Side-chain swaps in a minibinder against a bacterial carrier domain

The target is a bacterial carrier domain-containing protein.

Target sequence: MDSLDTKVKNIIAGILGVSVENINDDTAIGDLVEWDSLHHIHIIAAIEKEFGFRFTPDVMMDLEDVSDIVSATEERAGK

Starting binder sequence: SAMVRSIARALYVLLKDAIVTDDPRELESYLRQVEERYGILKELEDPGNREISDLIMLARRFMRKIREKLAAQ

Predicted complex (target, then binder):
């Protein structure tokens, strides 16, 4: 229902202005025309706000696809 | 290179922080820090180096967006 994966995908879809059905685990920056560098940064900021933590710069630079974002968020959420 | 990646990391953090604030003092500080890194990138500019060219374009977008938020104050 409200899995972290689902929450992350909904955030991404909302920022990009696309249906969440267009967002799969291997969807990455550049795969959708809407998912450019600026929107990517908006997505990261929204994740940090939603889950109450900050990514380090090195981790942030390595987040490319949905599975990267979900995994990194799972490791840090509630910590 | 390590310098370019360090600049990229700083730019991503600066934009991320600038997106969530409307505080003009914070925005002015972020703008100066982006402008500094933009100047370094312009000194390193190489038409054959897409990583540097992409970062220059990102910094220009950041500066424009921050200036627009400040002008709306």
């Amino acid at each position: 229902m409200d899995s972290l994966d689902t929450k992350v995908k909904n955030i991404i879809a909302g920022i990009l202005g696309v249906s969440v059905e267009n967002i799969n685990d291997d969807t990455a920056i550049g795969d959708l025309v809407e998912w450019d560098s600026l929107h990517h940064i908006h997505i990261i900021a929204a994740i940090e706000k939603e889950f109450g933590f900050r990514f380090t710069p090195d981790v942030m630079m390595d987040l490319e696809d949905v599975s990267d974002i979900v995994s990194a968020t799972e490791e840090r959420a509630g910590k | 290179s390590a310098m370019v990646r360090s600049i990229a990391r700083a730019l991503y953090v600066l934009l991320k922080d600038a997106i969530v604030t409307d505080d003009p003092r914070e925005l002015e500080s972020y703008l100066r820090q982006v402008e500094e890194r933009y100047g370094i990138l312009k000194e390193l500019e190489d038409p054959g180096n897409r990583e540097i060219s992409d970062l220059i374009m990102l910094a220009r977008r950041f500066m424009r967006k921050i200036r627009e938020k400040l002008a709306a104050q």

Every structure here is modeled, and every verdict on binding is a prediction drawn from those models rather than a measurement.

The first variant swaps binder phenylalanine 62 to leucine, in helix 3, and is predicted to be damaging. Neither it nor the starting design can be placed reliably on the target, so no contact explains the cost of losing the ring. The starting design remains the incumbent, the best design so far.

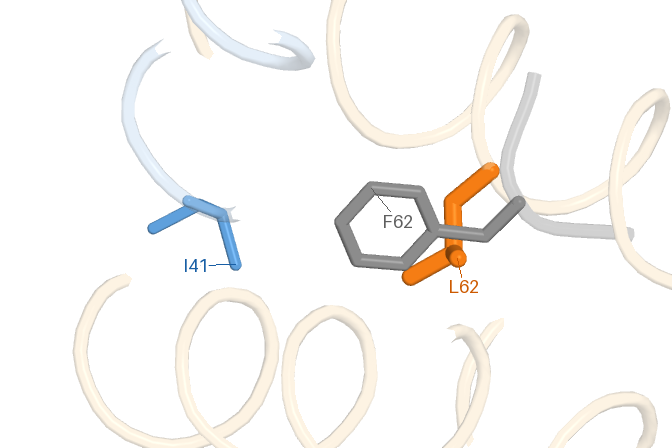
Phenylalanine 62 to leucine beside target Ile41, with the old side chain in gray, the new one in orange and the target in blue. The close-ups each come from a single predicted structure, whose polar contacts are dashed; the text counts only contacts that most of the models share.

Swapping arginine 61 to glutamate and lysine 65 to phenylalanine, both in helix 3, is predicted to be highly advantageous. The binder now takes up a well-defined position, with Phe65 lying against target Leu38 and His42 and Glu61 just grazing Leu38. An aromatic ring plausibly suits this leucine and histidine surface better than a flexible, charged lysine, although the two swaps share the credit. This variant becomes the incumbent.

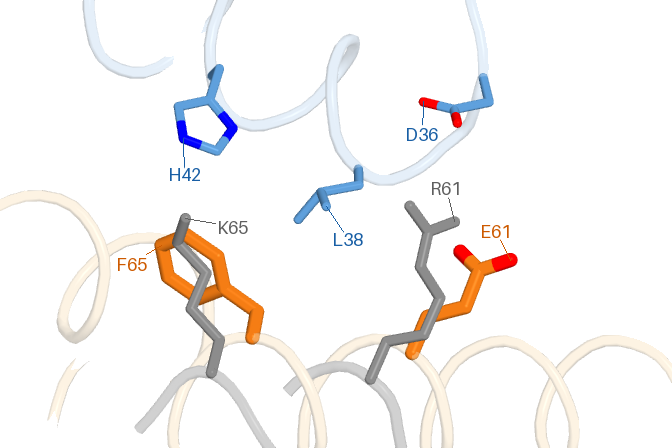
Arginine 61 to glutamate and lysine 65 to phenylalanine, with target Asp36, Leu38 and His42.

In helix 1, alanine 8 to leucine with tyrosine 12 to arginine is predicted to be severely damaging. The incumbent's Tyr12 rests on target Ile41, Met60 and Met61, while its Ala8 brushes Met61. The variant has no dependable placement. Putting a charge on that nonpolar patch is a likely cause, but the added bulk at position 8 may also contribute.

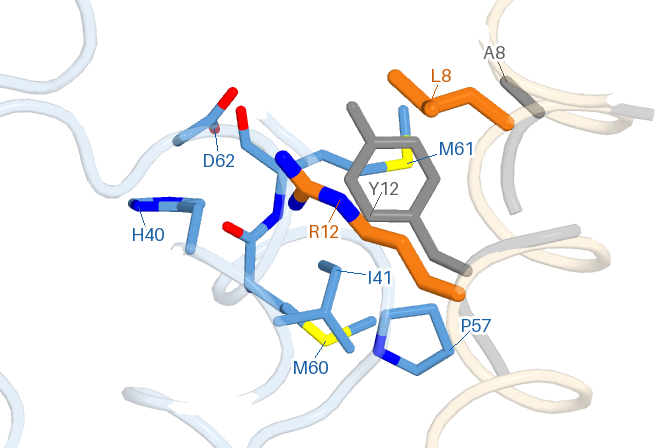
Alanine 8 to leucine and tyrosine 12 to arginine, laid onto the incumbent's pose near target Ile41, Met60 and Met61.

Arginine 9 to methionine, paired with leucine 15 to glutamate, is also predicted to do severe damage. In the incumbent, Arg9 forms a salt bridge with target Asp58 and leans on Pro57 and Met61, while binder Leu15 covers target Leu38 and Ile41. The variant sits differently: its Met9 meets target His40, Met60 and Met61, and its Glu15 finds no lasting partner. The lost salt bridge and a carboxylate in place of a nonpolar contact could each unsettle the original arrangement.

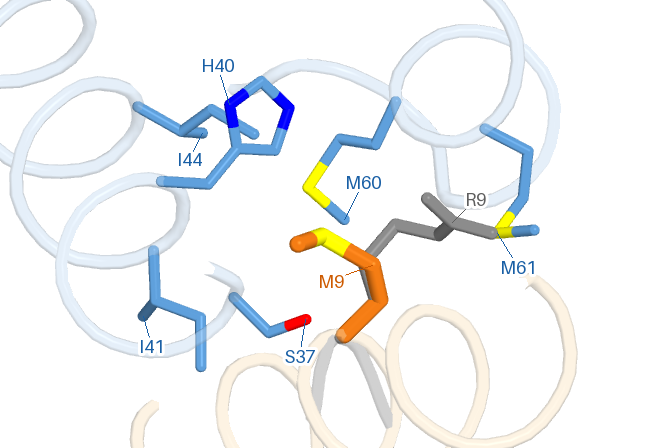
Arginine 9 to methionine, with the old binder laid onto the new pose near target His40, Met60 and Met61.

A variant carrying valine 13 to methionine and isoleucine 19 to leucine is predicted to be strongly damaging. Both helix 1 positions keep their target partners, Pro57 for position 13 and Ile41 and His42 for position 19, yet binder Phe65 loses its contact with His42. A change of side-chain shape may disturb the neighboring helix's fit even when the chemistry is conserved, though neither swap can be singled out.

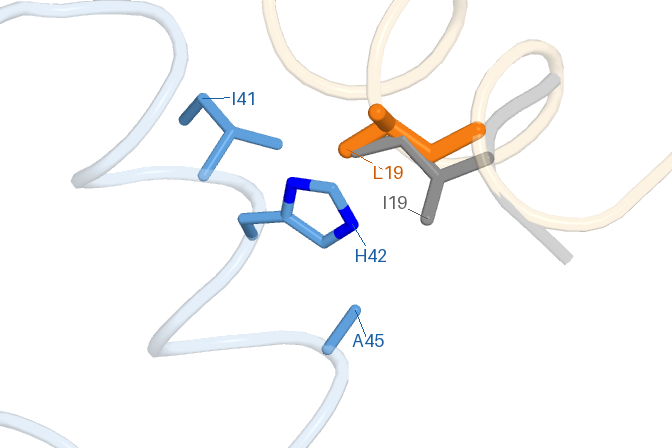
Isoleucine 19 to leucine, with target Ile41, His42 and Ala45.

For alanine 8 to valine with valine 13 to tryptophan, the prediction is again severe damage. The incumbent's Ala8 lightly touches target Met61 and its Val13 sits against target Pro57, whereas the variant cannot be positioned with confidence. Both swaps add bulk, and valine favors a helix less than alanine does, but these remain conjectures without new contacts to inspect.

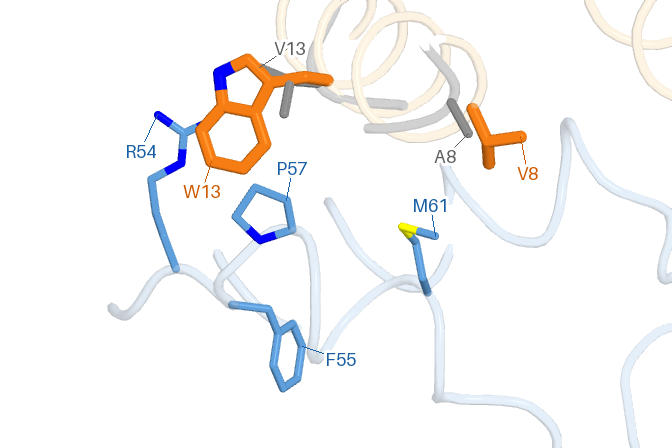
Alanine 8 to valine and valine 13 to tryptophan, with target Arg54, Phe55, Pro57 and Met61.

Changing alanine 8 to arginine and glutamate 61 to tyrosine is predicted to be damaging. Each turns a glancing contact into a fuller one, Arg8 with target Met61 and Tyr61 with target Leu38. Binder Phe65, however, comes away from target Leu38 and His42. The new packing apparently does not repay that loss.

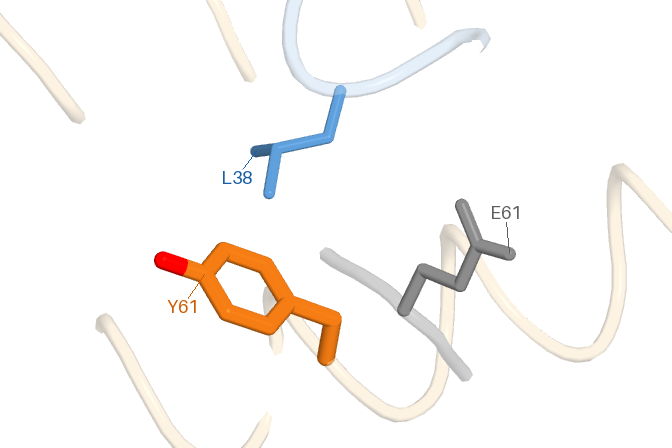
Glutamate 61 to tyrosine, beside target Leu38.

On its own, tyrosine 12 to isoleucine is predicted to be a damaging swap. Ile12 still meets target Met60 and Met61 but no longer reaches Ile41, and the salt bridge from binder Arg5 to target Asp62 disappears. Nonpolar character alone seems insufficient here, since the shorter, branched side chain spans less of the patch than the ring.

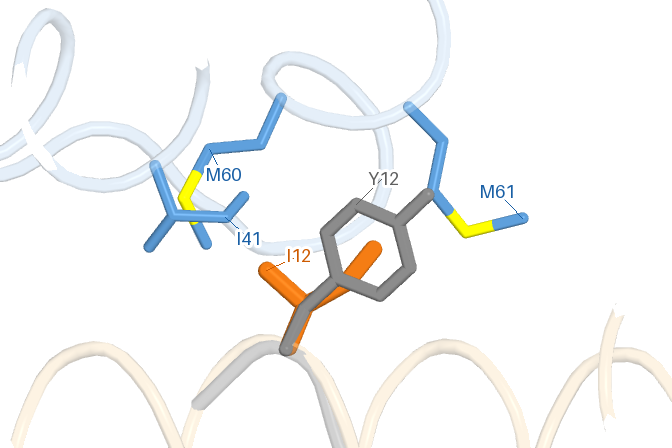
Tyrosine 12 to isoleucine, with target Ile41, Met60 and Met61.

Arginine 9 to tryptophan and valine 20 to methionine are together predicted to be damaging. Trp9 lies across target Pro57, Asp58 and Met61 but cannot form arginine's salt bridge. Binder Met20 settles on target Ala45, which the valine only skims, while binder Tyr12 loses target Met60. The larger side chains seem a poor exchange for a charge pair and part of the tyrosine's packing.

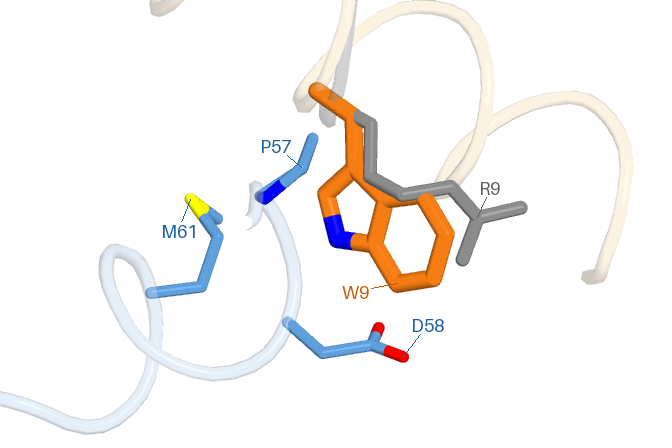
Arginine 9 to tryptophan, with target Pro57, Asp58 and Met61.

The helix 1 swap of lysine 16 to arginine is predicted to be advantageous. Both residues form a salt bridge with target Glu48, press against Glu48 and Met60, and lie near the like charge of target Arg54. Arginine gives up lysine's contact with target Ile41 and instead rests against Arg54. Flat guanidinium groups spread their charge and can associate despite repulsion, which may explain the gain. Arg16 joins Glu61 and Phe65 in the incumbent.

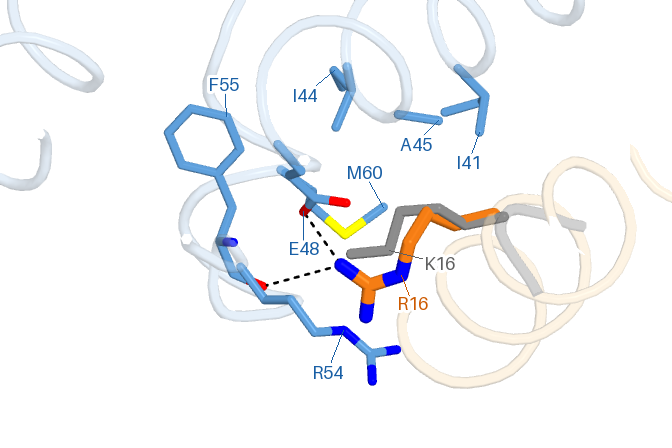
Lysine 16 to arginine, with target Ile41, Glu48, Arg54 and Met60.

Phenylalanine 65 to leucine is predicted to be severely damaging. Leu65 keeps the contact with target Leu38 but misses His42. Because this swap comes alone, it points directly to the value of the ring, probably through its ability to cover the histidine as well as the leucine.

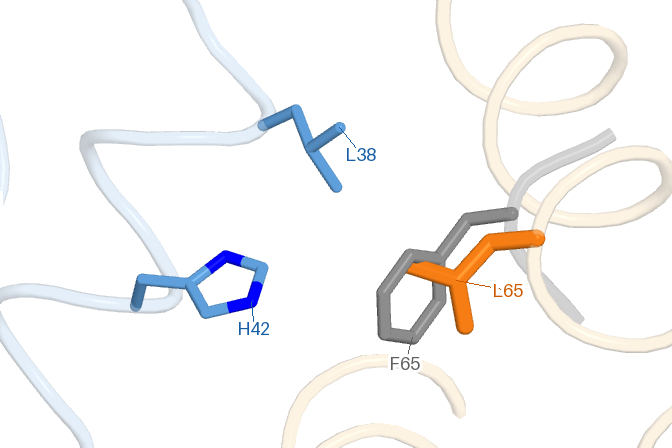
Phenylalanine 65 to leucine, with target Leu38 and His42.

Combining arginine 5 to asparagine with phenylalanine 65 to lysine gives a variant in which heavy damage is predicted. In helix 1, Arg5 pairs with target Asp58 and Asp62 and lies on Met61, while the short, neutral Asn5 holds no persistent contact. Lys65 replaces the ring's packing with a hydrogen bond to target His42. Elsewhere, binder Leu58 gains target Ile41, and binder Phe62 takes over target Leu38 from binder Leu15. These gains appear too small to offset the losses at the swapped positions.

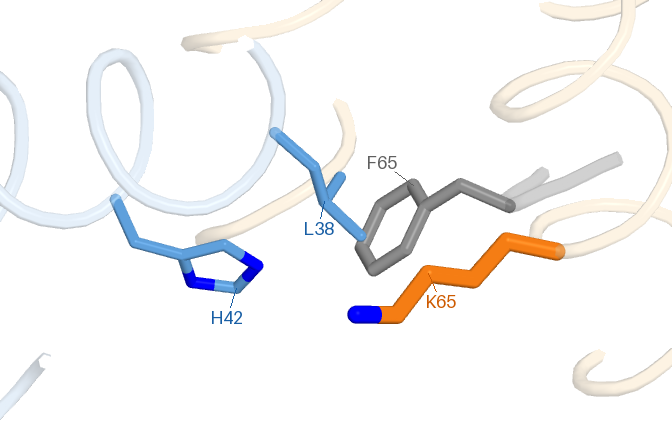
Phenylalanine 65 to lysine, with target Leu38 and His42.

Swapping leucine 15 to alanine is predicted to be advantageous. Ala15 keeps target Ile41 and releases Leu38, while binder Phe62 now reaches both of those target residues. The smaller side chain on helix 1 probably makes room for the ring on helix 3, so removing atoms can improve the overall fit. Ala15 is carried into the incumbent.

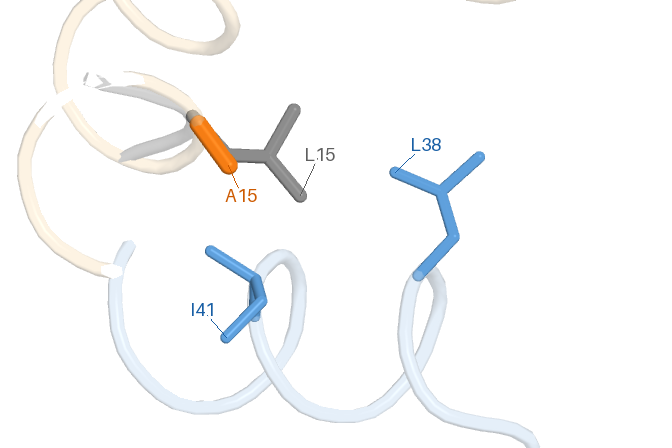
Leucine 15 to alanine, with target Leu38 and Ile41.

Serine 53 to lysine, in helix 3, is predicted to be tolerated, with essentially no change. Neither side chain engages the target consistently, which fits a neutral result. The incumbent keeps Ser53.

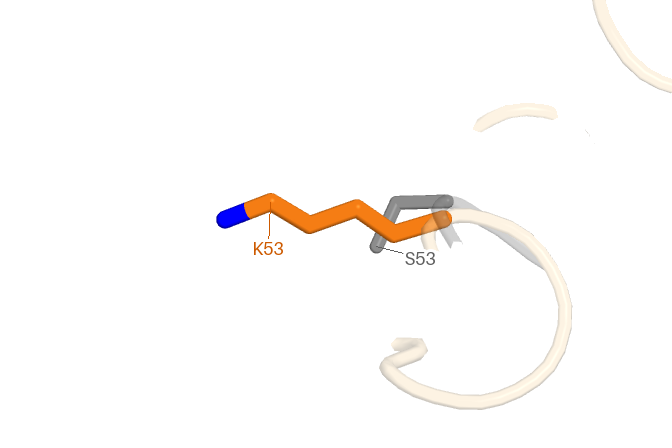
Serine 53 to lysine, with no target residue near enough to draw.

With isoleucine 19 to phenylalanine, the predicted effect is strongly damaging. Phe19 retains target Ile41 and His42 and adds Leu38. Binder Arg16 gains target Ala45 and a hydrogen bond to the backbone of target Phe55, and binder Leu58 meets target Ser37. Against all this, binder Phe65 loses target His42. The new ring may crowd Phe65 out of a contact worth more than the additions.

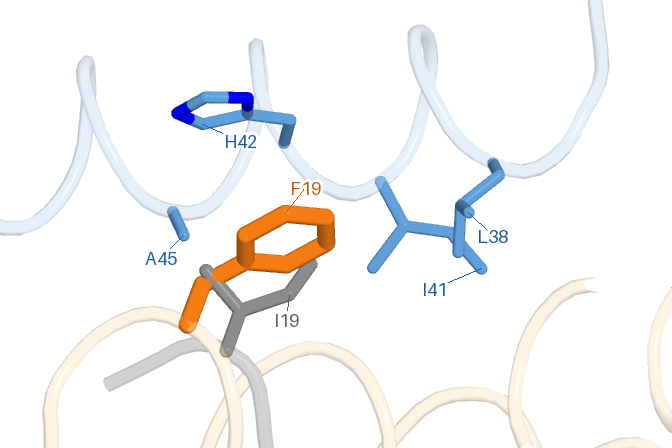
Isoleucine 19 to phenylalanine, with target Leu38, Ile41, His42 and Ala45.

Arginine 16 to glutamate with aspartate 17 to asparagine is predicted to be severely damaging. Glu16 touches target Ile41 and forms a salt bridge with Arg54, but it gives up the arginine's packing and sets a negative charge beside its former partner, target Glu48. Binder Asn17 loses the aspartate's salt bridge to Arg54 and gains nothing stable. The incumbent's arrangement, with an opposite charge for each of these target residues, appears the better match.

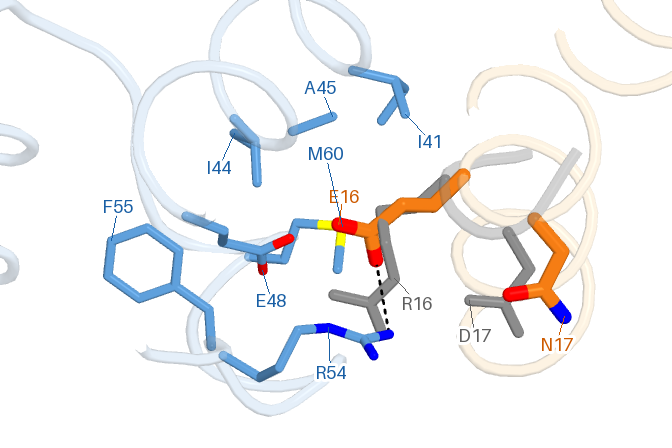
Arginine 16 to glutamate and aspartate 17 to asparagine, with target Ile41, Glu48, Arg54 and Met60.

The best design overall carries leucine 15 to alanine, lysine 16 to arginine, arginine 61 to glutamate and lysine 65 to phenylalanine. Together these swaps are predicted to be highly advantageous relative to the start, and the interface is modeled with confidence.

Final binder sequence: SAMVRSIARALYVLARDAIVTDDPRELESYLRQVEERYGILKELEDPGNREISDLIMLAREFMRFIREKLAAQ

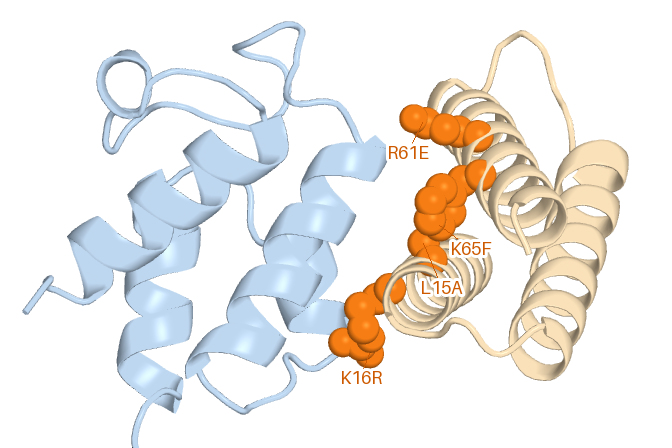
The whole final complex, with the target in pale blue, the binder in pale orange and the side chains that differ from the start as orange spheres.

The predictions favor a binder that covers the target's nonpolar surface with aromatic rings from helices 1 and 3: Tyr12 on target Ile41, Met60 and Met61, Phe62 on target Leu38 and Ile41, and Phe65 on target Leu38 and His42. Their binder neighbors do best when compact, with alanine at 15 and isoleucine at 19. Ala8 and Val13 fit this pattern too, though the evidence for them comes only from paired swaps, as it does for Glu61.

Around this core, the favored design matches the target's charges. Binder Arg5 and Arg9 face the acidic patch of target Asp58 and Asp62, binder Arg16 pairs with target Glu48, and binder Asp17 pairs with target Arg54. The predictions argue against removing these salt bridges, placing charges at binder positions 12 or 15, or replacing the rings with aliphatic side chains. They also disfavor added packing that displaces an existing contact, most consistently when it separates binder Phe65 from target His42.